Biochemist: An aspartate in a loop of our target, an XRE-family helix-turn-helix transcriptional regulator from Negativicutes, faces two positive side chains of a nanobody binder. Numbering runs sequentially along each chain.

The target is: MRLKELRLRQNLNQKDIAKYINKTTQAYSLYERGERDPDSATLILLADFFDVSLDYLLGRTDQSKPTIPPVEKASGDLPQEALDRIEEFKDLMRLKYGKNQ

The starting nanobody is: QVQLQESGGGLEQAGDSLRLSCAASGLTIRLYGMGWFRQAPGKEREFVAYIKPVVGRTYYTNSVKGRFTISRDNAKNTVYLQMNSLKPEDTAVYYCARVLGGSLFYWDGGSFYWGQGTQVTVSS

Folding the sequences together gives this model.
């Protein structure tokens, strides 16, 4: 897992990343050393924080960002999962702020 | 004690430019996803622009692509929205927000925080 490399490249402290993922600095340190595996939600947060694909974060590719094959791009439509997440985000916003009316 | 204070709103004519500012205190903006949202009267609040933490890749709703630019000044702890080629349909209250874990496409357990908003009005 490329956590230490990504952190040092951005000149960040472990505490900066721990705050973002809502974990203790000790917990993040264990992830970085490979002594504990992050859960799926934490992995998504880490990939988002460093703006890299999950595959790159895990060391499965040398490309730092997702590459969409030309055939899949030719469809022109967002995957249903992406559309569902957009709606979930809008619903969270409505729930948190929509009752102020 | 996170505070987000928007400023720079006003009355503009179509085709004009305007820059909004969001001064933050109680959080370091480089370390969080930051966004601009807007709400026209009688409509739902909608996403406008987002900047990811650290590297700062940007995202925009389709109606503003090529016209609006989100940016930040980490030294001033301030997020900006540069709005060019304004249209009457851009009329809204604009809100700065800390977005949950960059969750425009992913969800997490973090908290949203909103500013108070700044009014932008664009006349024909």
């Amino acid at each position: 897992m490329r956590l230490k490399e990504l952190r040092l490249r951005q000149n960040l402290n472990q505490k900066d990343i721990a705050k973002y993922i809502n974990k203790t600095t000790q917990a993040y340190s264990l992830y970085e050393r490979g002594e504990r595996d992050p859960d799926s939600a934490t992995l998504i947060l880490l990939a988002d924080f460093f703006d890299v694909s999950l595959d790159y974060l895990l060391g499965r590719t040398d490309q730092s960002k997702p590459t969409i094959p030309p055939v899949e791009k030719a469809s022109g439509d967002l995957p249903q999962e992406a559309l569902d997440r957009i709606e979930e985000f809008k619903d969270l916003m409505r729930l948190k702020y929509g009752k102020n009316q | 004690q996170v505070q987000l204070q928007e400023s720079g709103g006003g009355l503009e004519q179509a085709g004009d430019s305007l820059r909004l500012s969001c001064a933050a205190s109680g959080l370091t903006i480089r370390l969080y996803g930051m966004g601009w949202f807007r709400q026209a009267p009688g409509k739902e609040r909608e996403f406008v622009a987002y900047i990811k933490p650290v590297v700062g890749r940007t995202y925009y709703t389709n109606s503003v692509k090529g016209r609006f630019t989100i940016s930040r000044d980490n030294a001033k702890n301030t997020v900006y929205l540069q709005m060019n080629s304004l249209k009457p349909e851009d009329t809204a209250v604009y809100y700065c927000a800390r977005v949950l874990g960059g969750s425009l496409f992913y969800w997490d357990g973090g908290s949203f925080y909103w500013g108070q908003g700044t009014q932008v009005t664009v006349s024909s």

Structural biologist: Every structure and outcome here is a model's prediction, plausible but untested by experiment. Each candidate makes substitutions in the incumbent, the best binder so far.

Biochemist: Does Leu104Tyr tighten or loosen binding?

Structural biologist: Neither, by the prediction. In CDR3, leucine grazes target Arg85, Ile86 and Phe89, while tyrosine brushes target Leu92. The pose shifts, and binder Gly101 loses its backbone hydrogen bond to target Tyr20. The starting design stays.

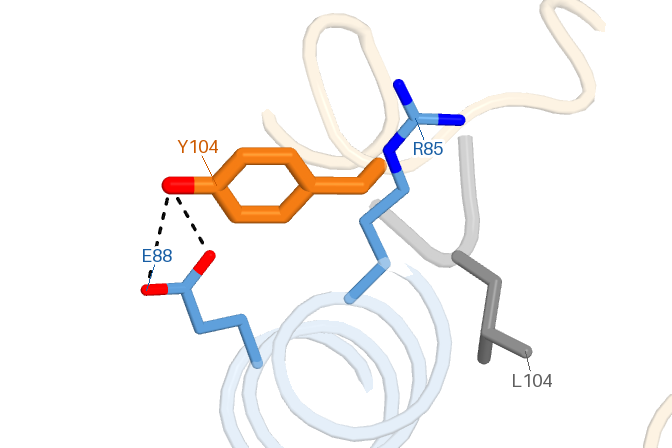
Leu104Tyr is shown with the old side chain gray, the new one orange, and target Arg85 and Glu88 blue. Only one of the repeated predictions is pictured each time, with dashes for its possible hydrogen bonds; the discussion ignores those that don't recur across predictions.

Biochemist: Is the effect of Asp108Ser/Phe112Pro on affinity positive, negative or null?

Structural biologist: About null, as modelled, despite a different pose. Serine gives up aspartate's faint touch on target Leu45, and position 112, also in CDR3, has no stable contact either way. Neither is kept.

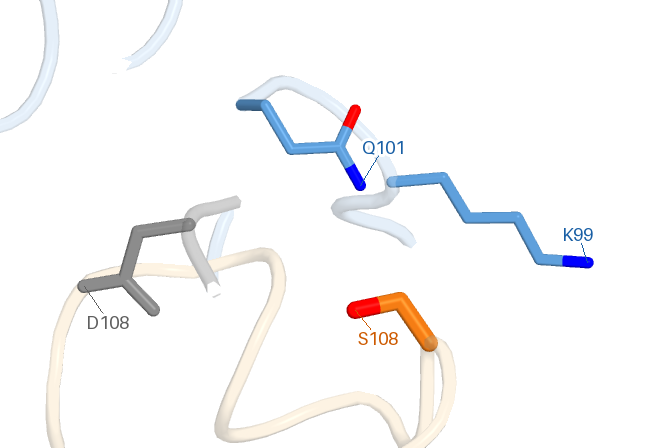
Asp108Ser is shown with target Lys99 and Gln101.

Biochemist: Could Gly101Met/Tyr106Ile boost binding?

Structural biologist: No, predicted binding stays level, so the incumbent stands. Methionine trades glycine's backbone hydrogen bond for glancing contacts with target Tyr20 and Asp48. As the pose shifts, position 106 moves from target Ile44 to Ala41 and Leu45, and binder Leu100 settles on target Tyr20. Gains and losses may cancel.

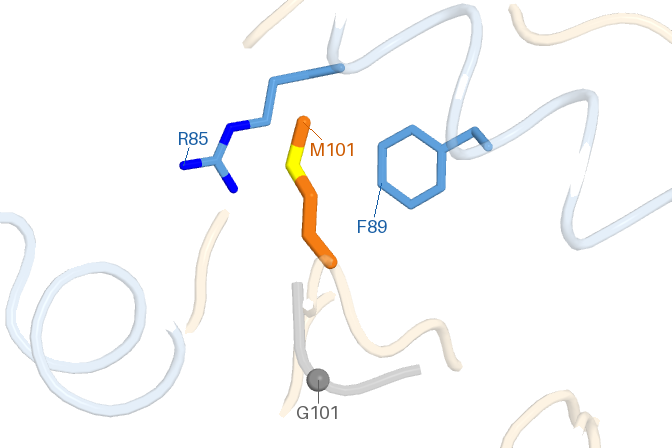
Gly101Met is shown with target Arg85 and Phe89.

Biochemist: Is Pro53Val/Arg57Gln a worse binder than the incumbent?

Structural biologist: Yes, it is predicted to be far worse, with no reliable pose. In the incumbent's CDR2, Pro53 rests against target Tyr20 and Phe49, and Arg57 forms a salt bridge with that loop aspartate, target Asp51. Losing either the rigid ring or the charge could be responsible.

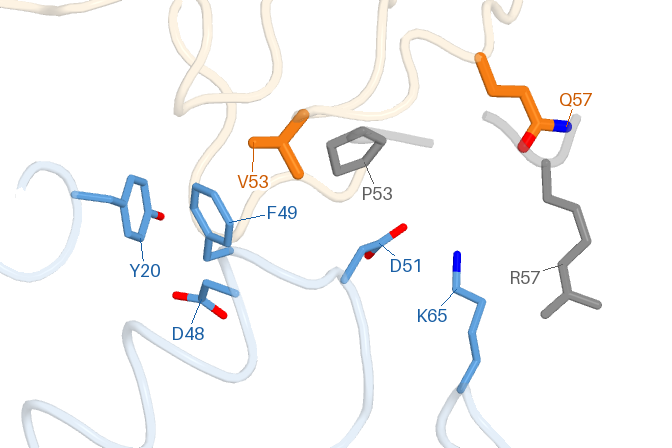
Pro53Val/Arg57Gln is shown with target Tyr20, Phe49 and Asp51.

Biochemist: Explain what Gly101Pro/Tyr106Arg does to binding.

Structural biologist: It enhances predicted binding and becomes the incumbent. In a shifted pose, proline packs against target Tyr20, replacing glycine's hydrogen bond. Arginine gives up tyrosine's contact with target Ile44 and finds no lasting partner. Proline suits aromatic faces and may stiffen CDR3, but neither substitution can be credited alone.

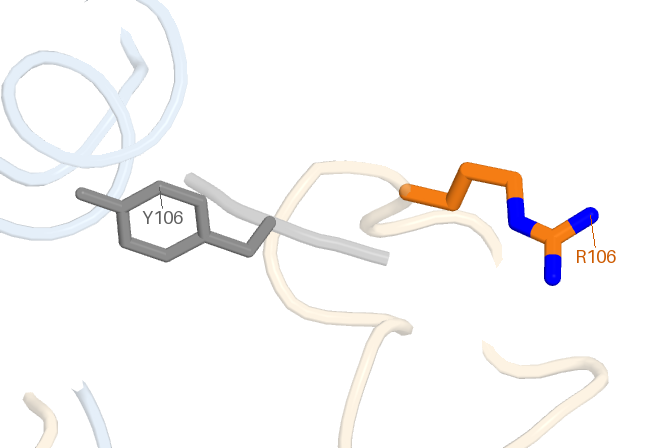
Tyr106Arg is shown with no target residue near enough to draw.

Biochemist: With Tyr59Asp/Phe105Ile, is binding tightened or loosened?

Structural biologist: Loosened, the model suggests. Tyr59 in CDR2 leans on target Pro79, whereas aspartate sits near target Glu81, where like charges may repel. Position 105 in CDR3 leaves target Ala82 and Ile86 for Leu92 as the pose shifts.

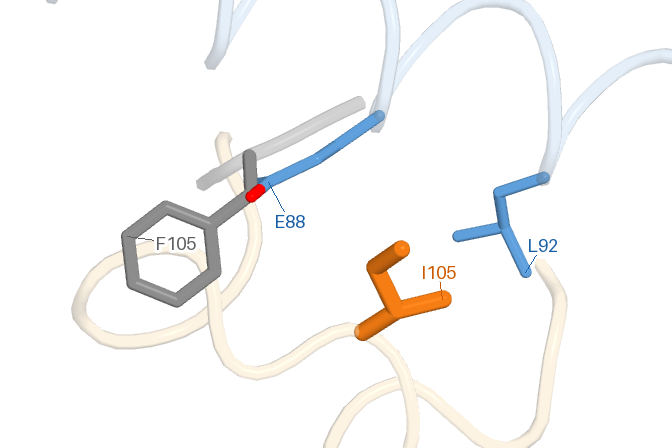
Phe105Ile is shown with target Glu88 and Leu92.

Biochemist: Is Arg57Tyr positive, negative or neutral for affinity?

Structural biologist: Strongly negative in the prediction, which cannot place the binder confidently. Tyrosine cannot reproduce the salt bridge to target Asp51. This lone substitution suggests arginine is valuable despite lying near the positive target Lys65.

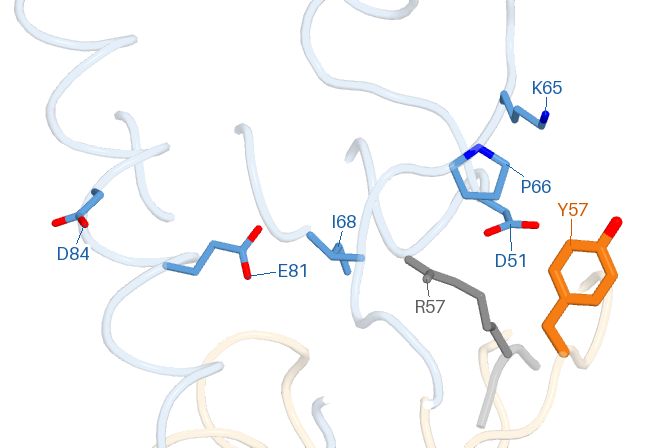
Arg57Tyr is shown with target Asp51, Lys65 and Glu81.

Biochemist: Could Lys52Asn/Pro53Val strengthen binding?

Structural biologist: No, computed binding falls sharply, and the pose becomes uncertain. Lys52 in CDR2 forms salt bridges with target Asp48 and Asp51 and hydrogen-bonds to the Asp48 backbone. Neutral asparagine cannot pair those charges, though losing Pro53 may also matter.

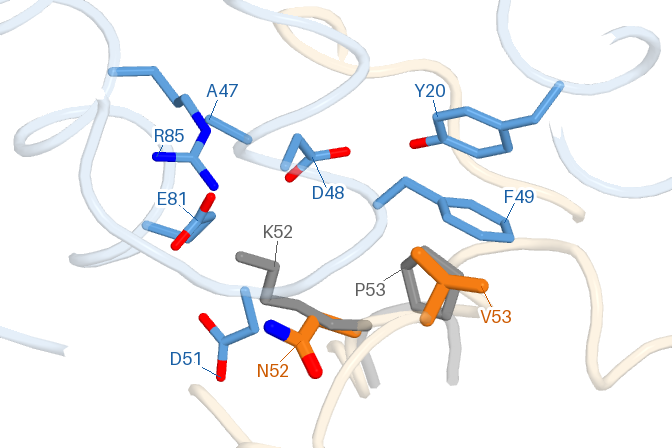
Lys52Asn/Pro53Val is shown with target Tyr20, Asp48, Phe49 and Asp51.

Biochemist: Does Tyr59Arg/Phe105Leu bind worse than the incumbent?

Structural biologist: Yes, it is expected to. The binder sits differently, and neither new side chain holds a contact. Losing the aromatic packing against target Pro79, Ala82 and Ile86 is a plausible cause.

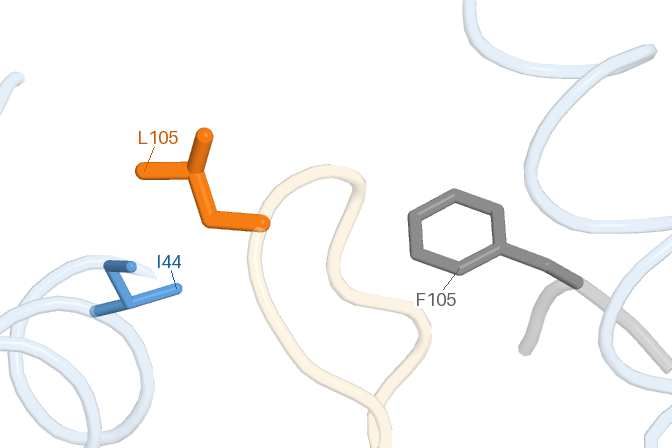
Phe105Leu is shown with target Ile44.

Biochemist: What does Leu31Tyr/Lys52Gln do to binding?

Structural biologist: It severely impairs modelled binding, leaving no trustworthy pose. Leu31 in CDR1 lies against target Asp16, where tyrosine may be too bulky, and glutamine removes the charge that engages target Asp48 and Asp51.

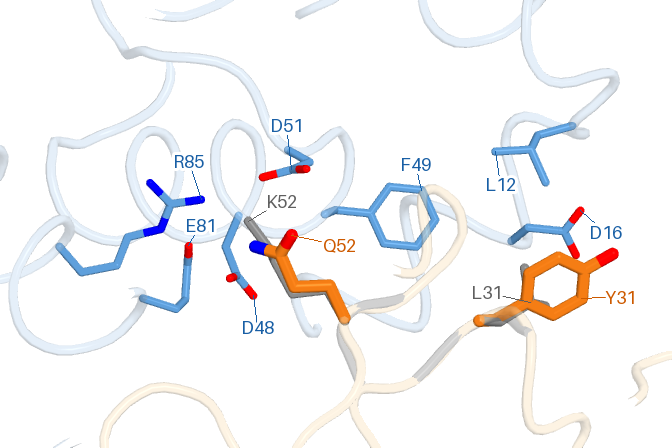
Leu31Tyr/Lys52Gln is shown with target Asp16, Asp48 and Asp51.

Biochemist: Does Leu31Trp/Val54Pro tighten or loosen the hold?

Structural biologist: It loosens it greatly, by the prediction, and no convincing pose emerges. Val54 in CDR2 nestles against target Gln10, Leu12 and Phe49. Proline might distort that loop, or tryptophan might crowd target Asp16.

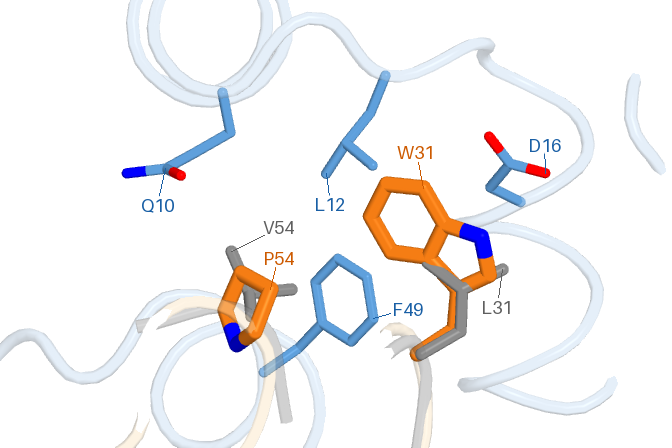
Leu31Trp/Val54Pro is shown with target Gln10, Leu12, Asp16 and Phe49.

Biochemist: Is the effect of Tyr32Gln/Leu100Glu positive, negative or null?

Structural biologist: Positive, as computed, and this candidate takes over. The pose shifts, position 32 in CDR1 loses its packing against target Tyr20, and position 100 in CDR3 has no persistent contact before or after. The contacts do not explain the gain.

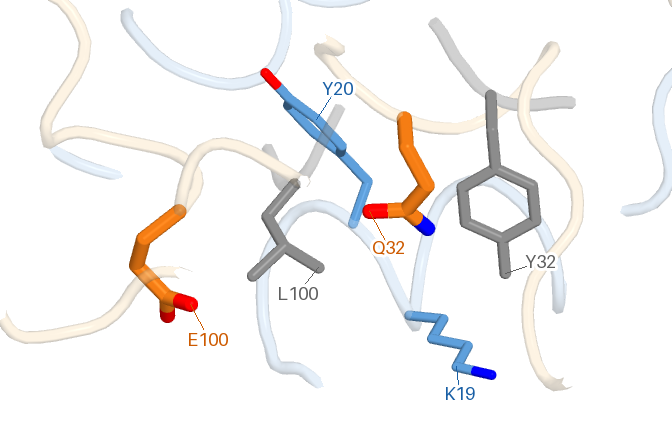
Tyr32Gln/Leu100Glu is shown with target Lys19 and Tyr20.

Biochemist: Could the reversal, Gln32Tyr, boost affinity?

Structural biologist: Yes, predicted affinity rises, and tyrosine is kept. It regains target Tyr20, while a shift brings binder Val54 back against target Leu12. Only Leu100Glu now separates this incumbent from the Gly101Pro/Tyr106Arg candidate, so glutamate appears to be the useful half of the previous pair.

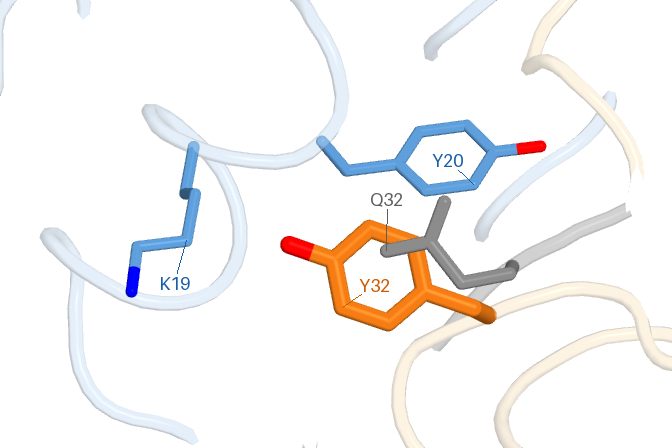
Gln32Tyr is shown with target Lys19 and Tyr20.

Biochemist: Is the binder worse after Arg57Asn/Phe105Ile?

Structural biologist: Yes, much worse in the model. Asparagine still touches target Asp51, but a hydrogen bond replaces the salt bridge. Position 105, previously without a stable partner, meets target Leu92 in a shifted pose. The lost charge is the likelier cause, given Arg57Tyr, although isoleucine may contribute.

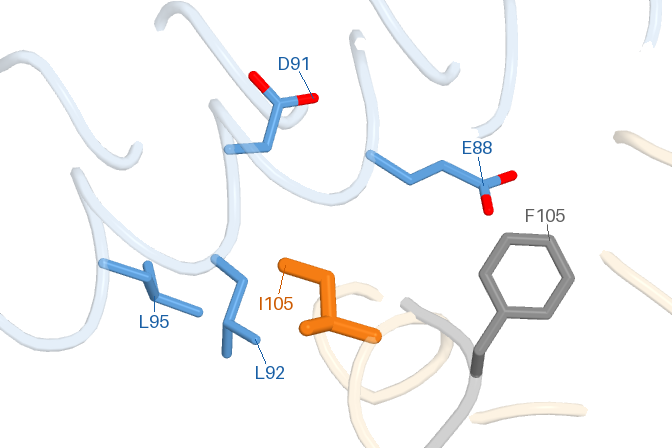
Phe105Ile is shown with target Glu88, Asp91, Leu92 and Leu95.

Biochemist: Explain how Lys52Arg/Leu104Asp affects binding.

Structural biologist: It improves predicted binding, and both substitutions carry forward. Arginine preserves lysine's salt bridges to target Asp48 and Asp51 and the backbone hydrogen bond. Aspartate skims target Arg94, whereas leucine has no settled contact, and the shifted pose brings binder Trp107 against target Lys99. Both charges suit their neighbours, but their contributions cannot be separated.

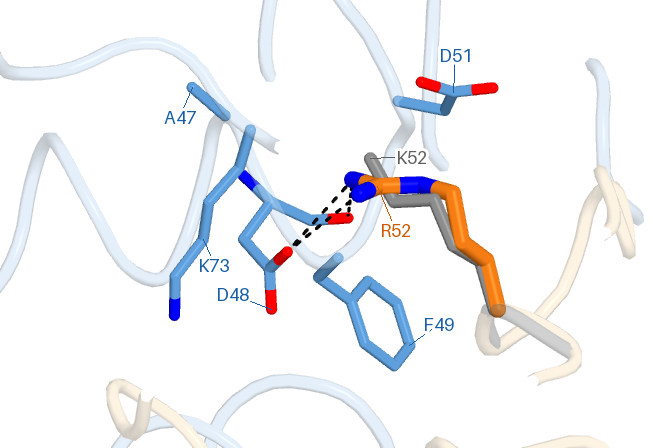
Lys52Arg is shown with target Ala47, Asp48, Phe49 and Asp51.

Biochemist: With Val54Phe/Val55Ala, is binding tighter or looser?

Structural biologist: Far looser, as predicted, without a dependable pose. Phenylalanine may overfill valine's place against target Gln10, Leu12 and Phe49, while alanine may be too short to replace Val55 against target Asp51.

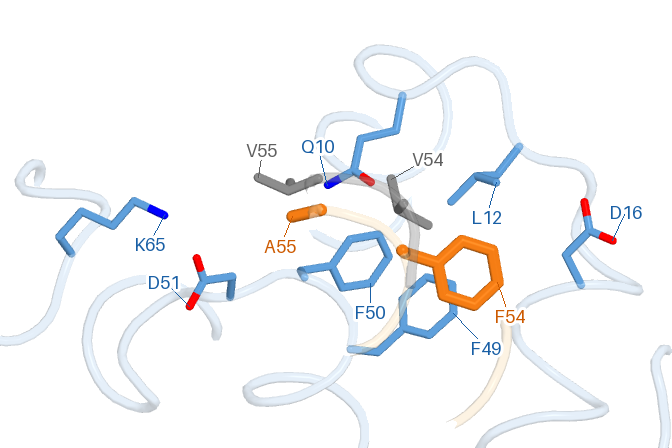
Val54Phe/Val55Ala is shown with target Gln10, Leu12, Phe49 and Asp51.

Biochemist: Is Pro53Leu/Arg106His positive, negative or null for affinity?

Structural biologist: Heavily negative in the model, with the placement unresolved. Arg106 only grazes target Arg94, so losing proline's fit against target Tyr20 and Phe49 seems the likelier cause, though Pro53 is never replaced alone.

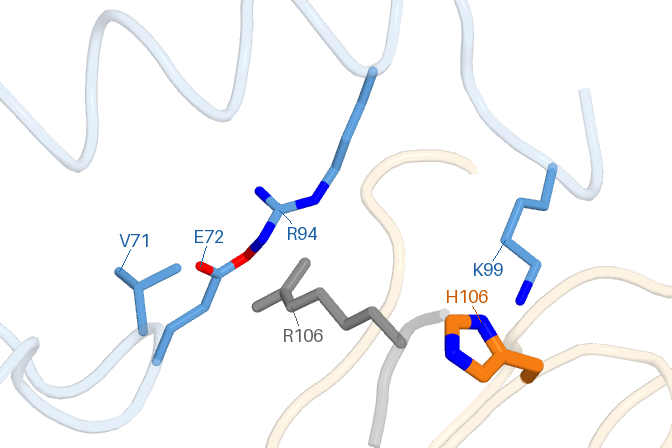
Arg106His is shown with target Val71, Glu72, Arg94 and Lys99.

Biochemist: Which candidate is best overall?

Structural biologist: The one carrying Lys52Arg/Leu100Glu/Gly101Pro/Leu104Asp/Tyr106Arg. It has a confident interface and is predicted to bind far better than the starting nanobody.

Its sequence is: QVQLQESGGGLEQAGDSLRLSCAASGLTIRLYGMGWFRQAPGKEREFVAYIRPVVGRTYYTNSVKGRFTISRDNAKNTVYLQMNSLKPEDTAVYYCARVEPGSDFRWDGGSFYWGQGTQVTVSS

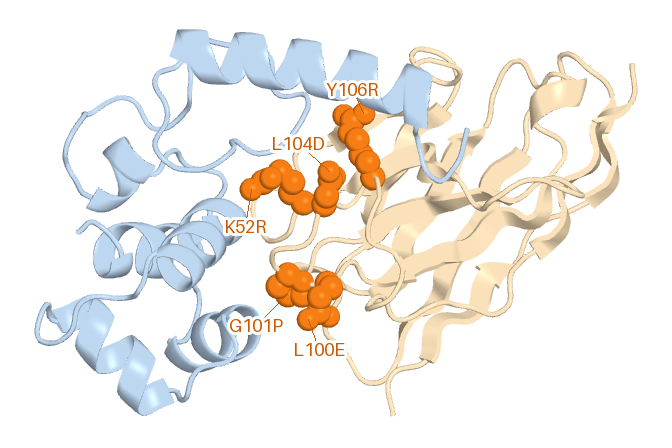
The final complex shows the target in pale blue and the binder in pale orange, with side chains that differ from the start as orange spheres.

Biochemist: What does this target want from a binder?

Structural biologist: The predictions favor an interface centred on CDR2, with positive side chains at binder positions 52 and 57 facing the acidic patch of target Asp48 and Asp51. Between them they favor compact nonpolar residues: Pro53 against target Tyr20 and Phe49, Val54 against target Gln10, Leu12 and Phe49, and Val55 against target Asp51.

Around that core, the rings of binder Tyr32 and Pro101 meet target Tyr20. Binder Arg30 hydrogen-bonds to target Gln10, Leu31 covers target Asp16, and Trp107 lies against target Arg94 and Lys99, though no candidate varies Arg30 or Trp107. Glutamate is favored at binder position 100 for reasons the contacts leave open.

The predictions argue against neutralizing binder position 57. On evidence from paired substitutions only, they also disfavor neutralizing 52, replacing Pro53, enlarging 31, reshaping Val54 and Val55, or removing the aromatic rings at 59 and 105.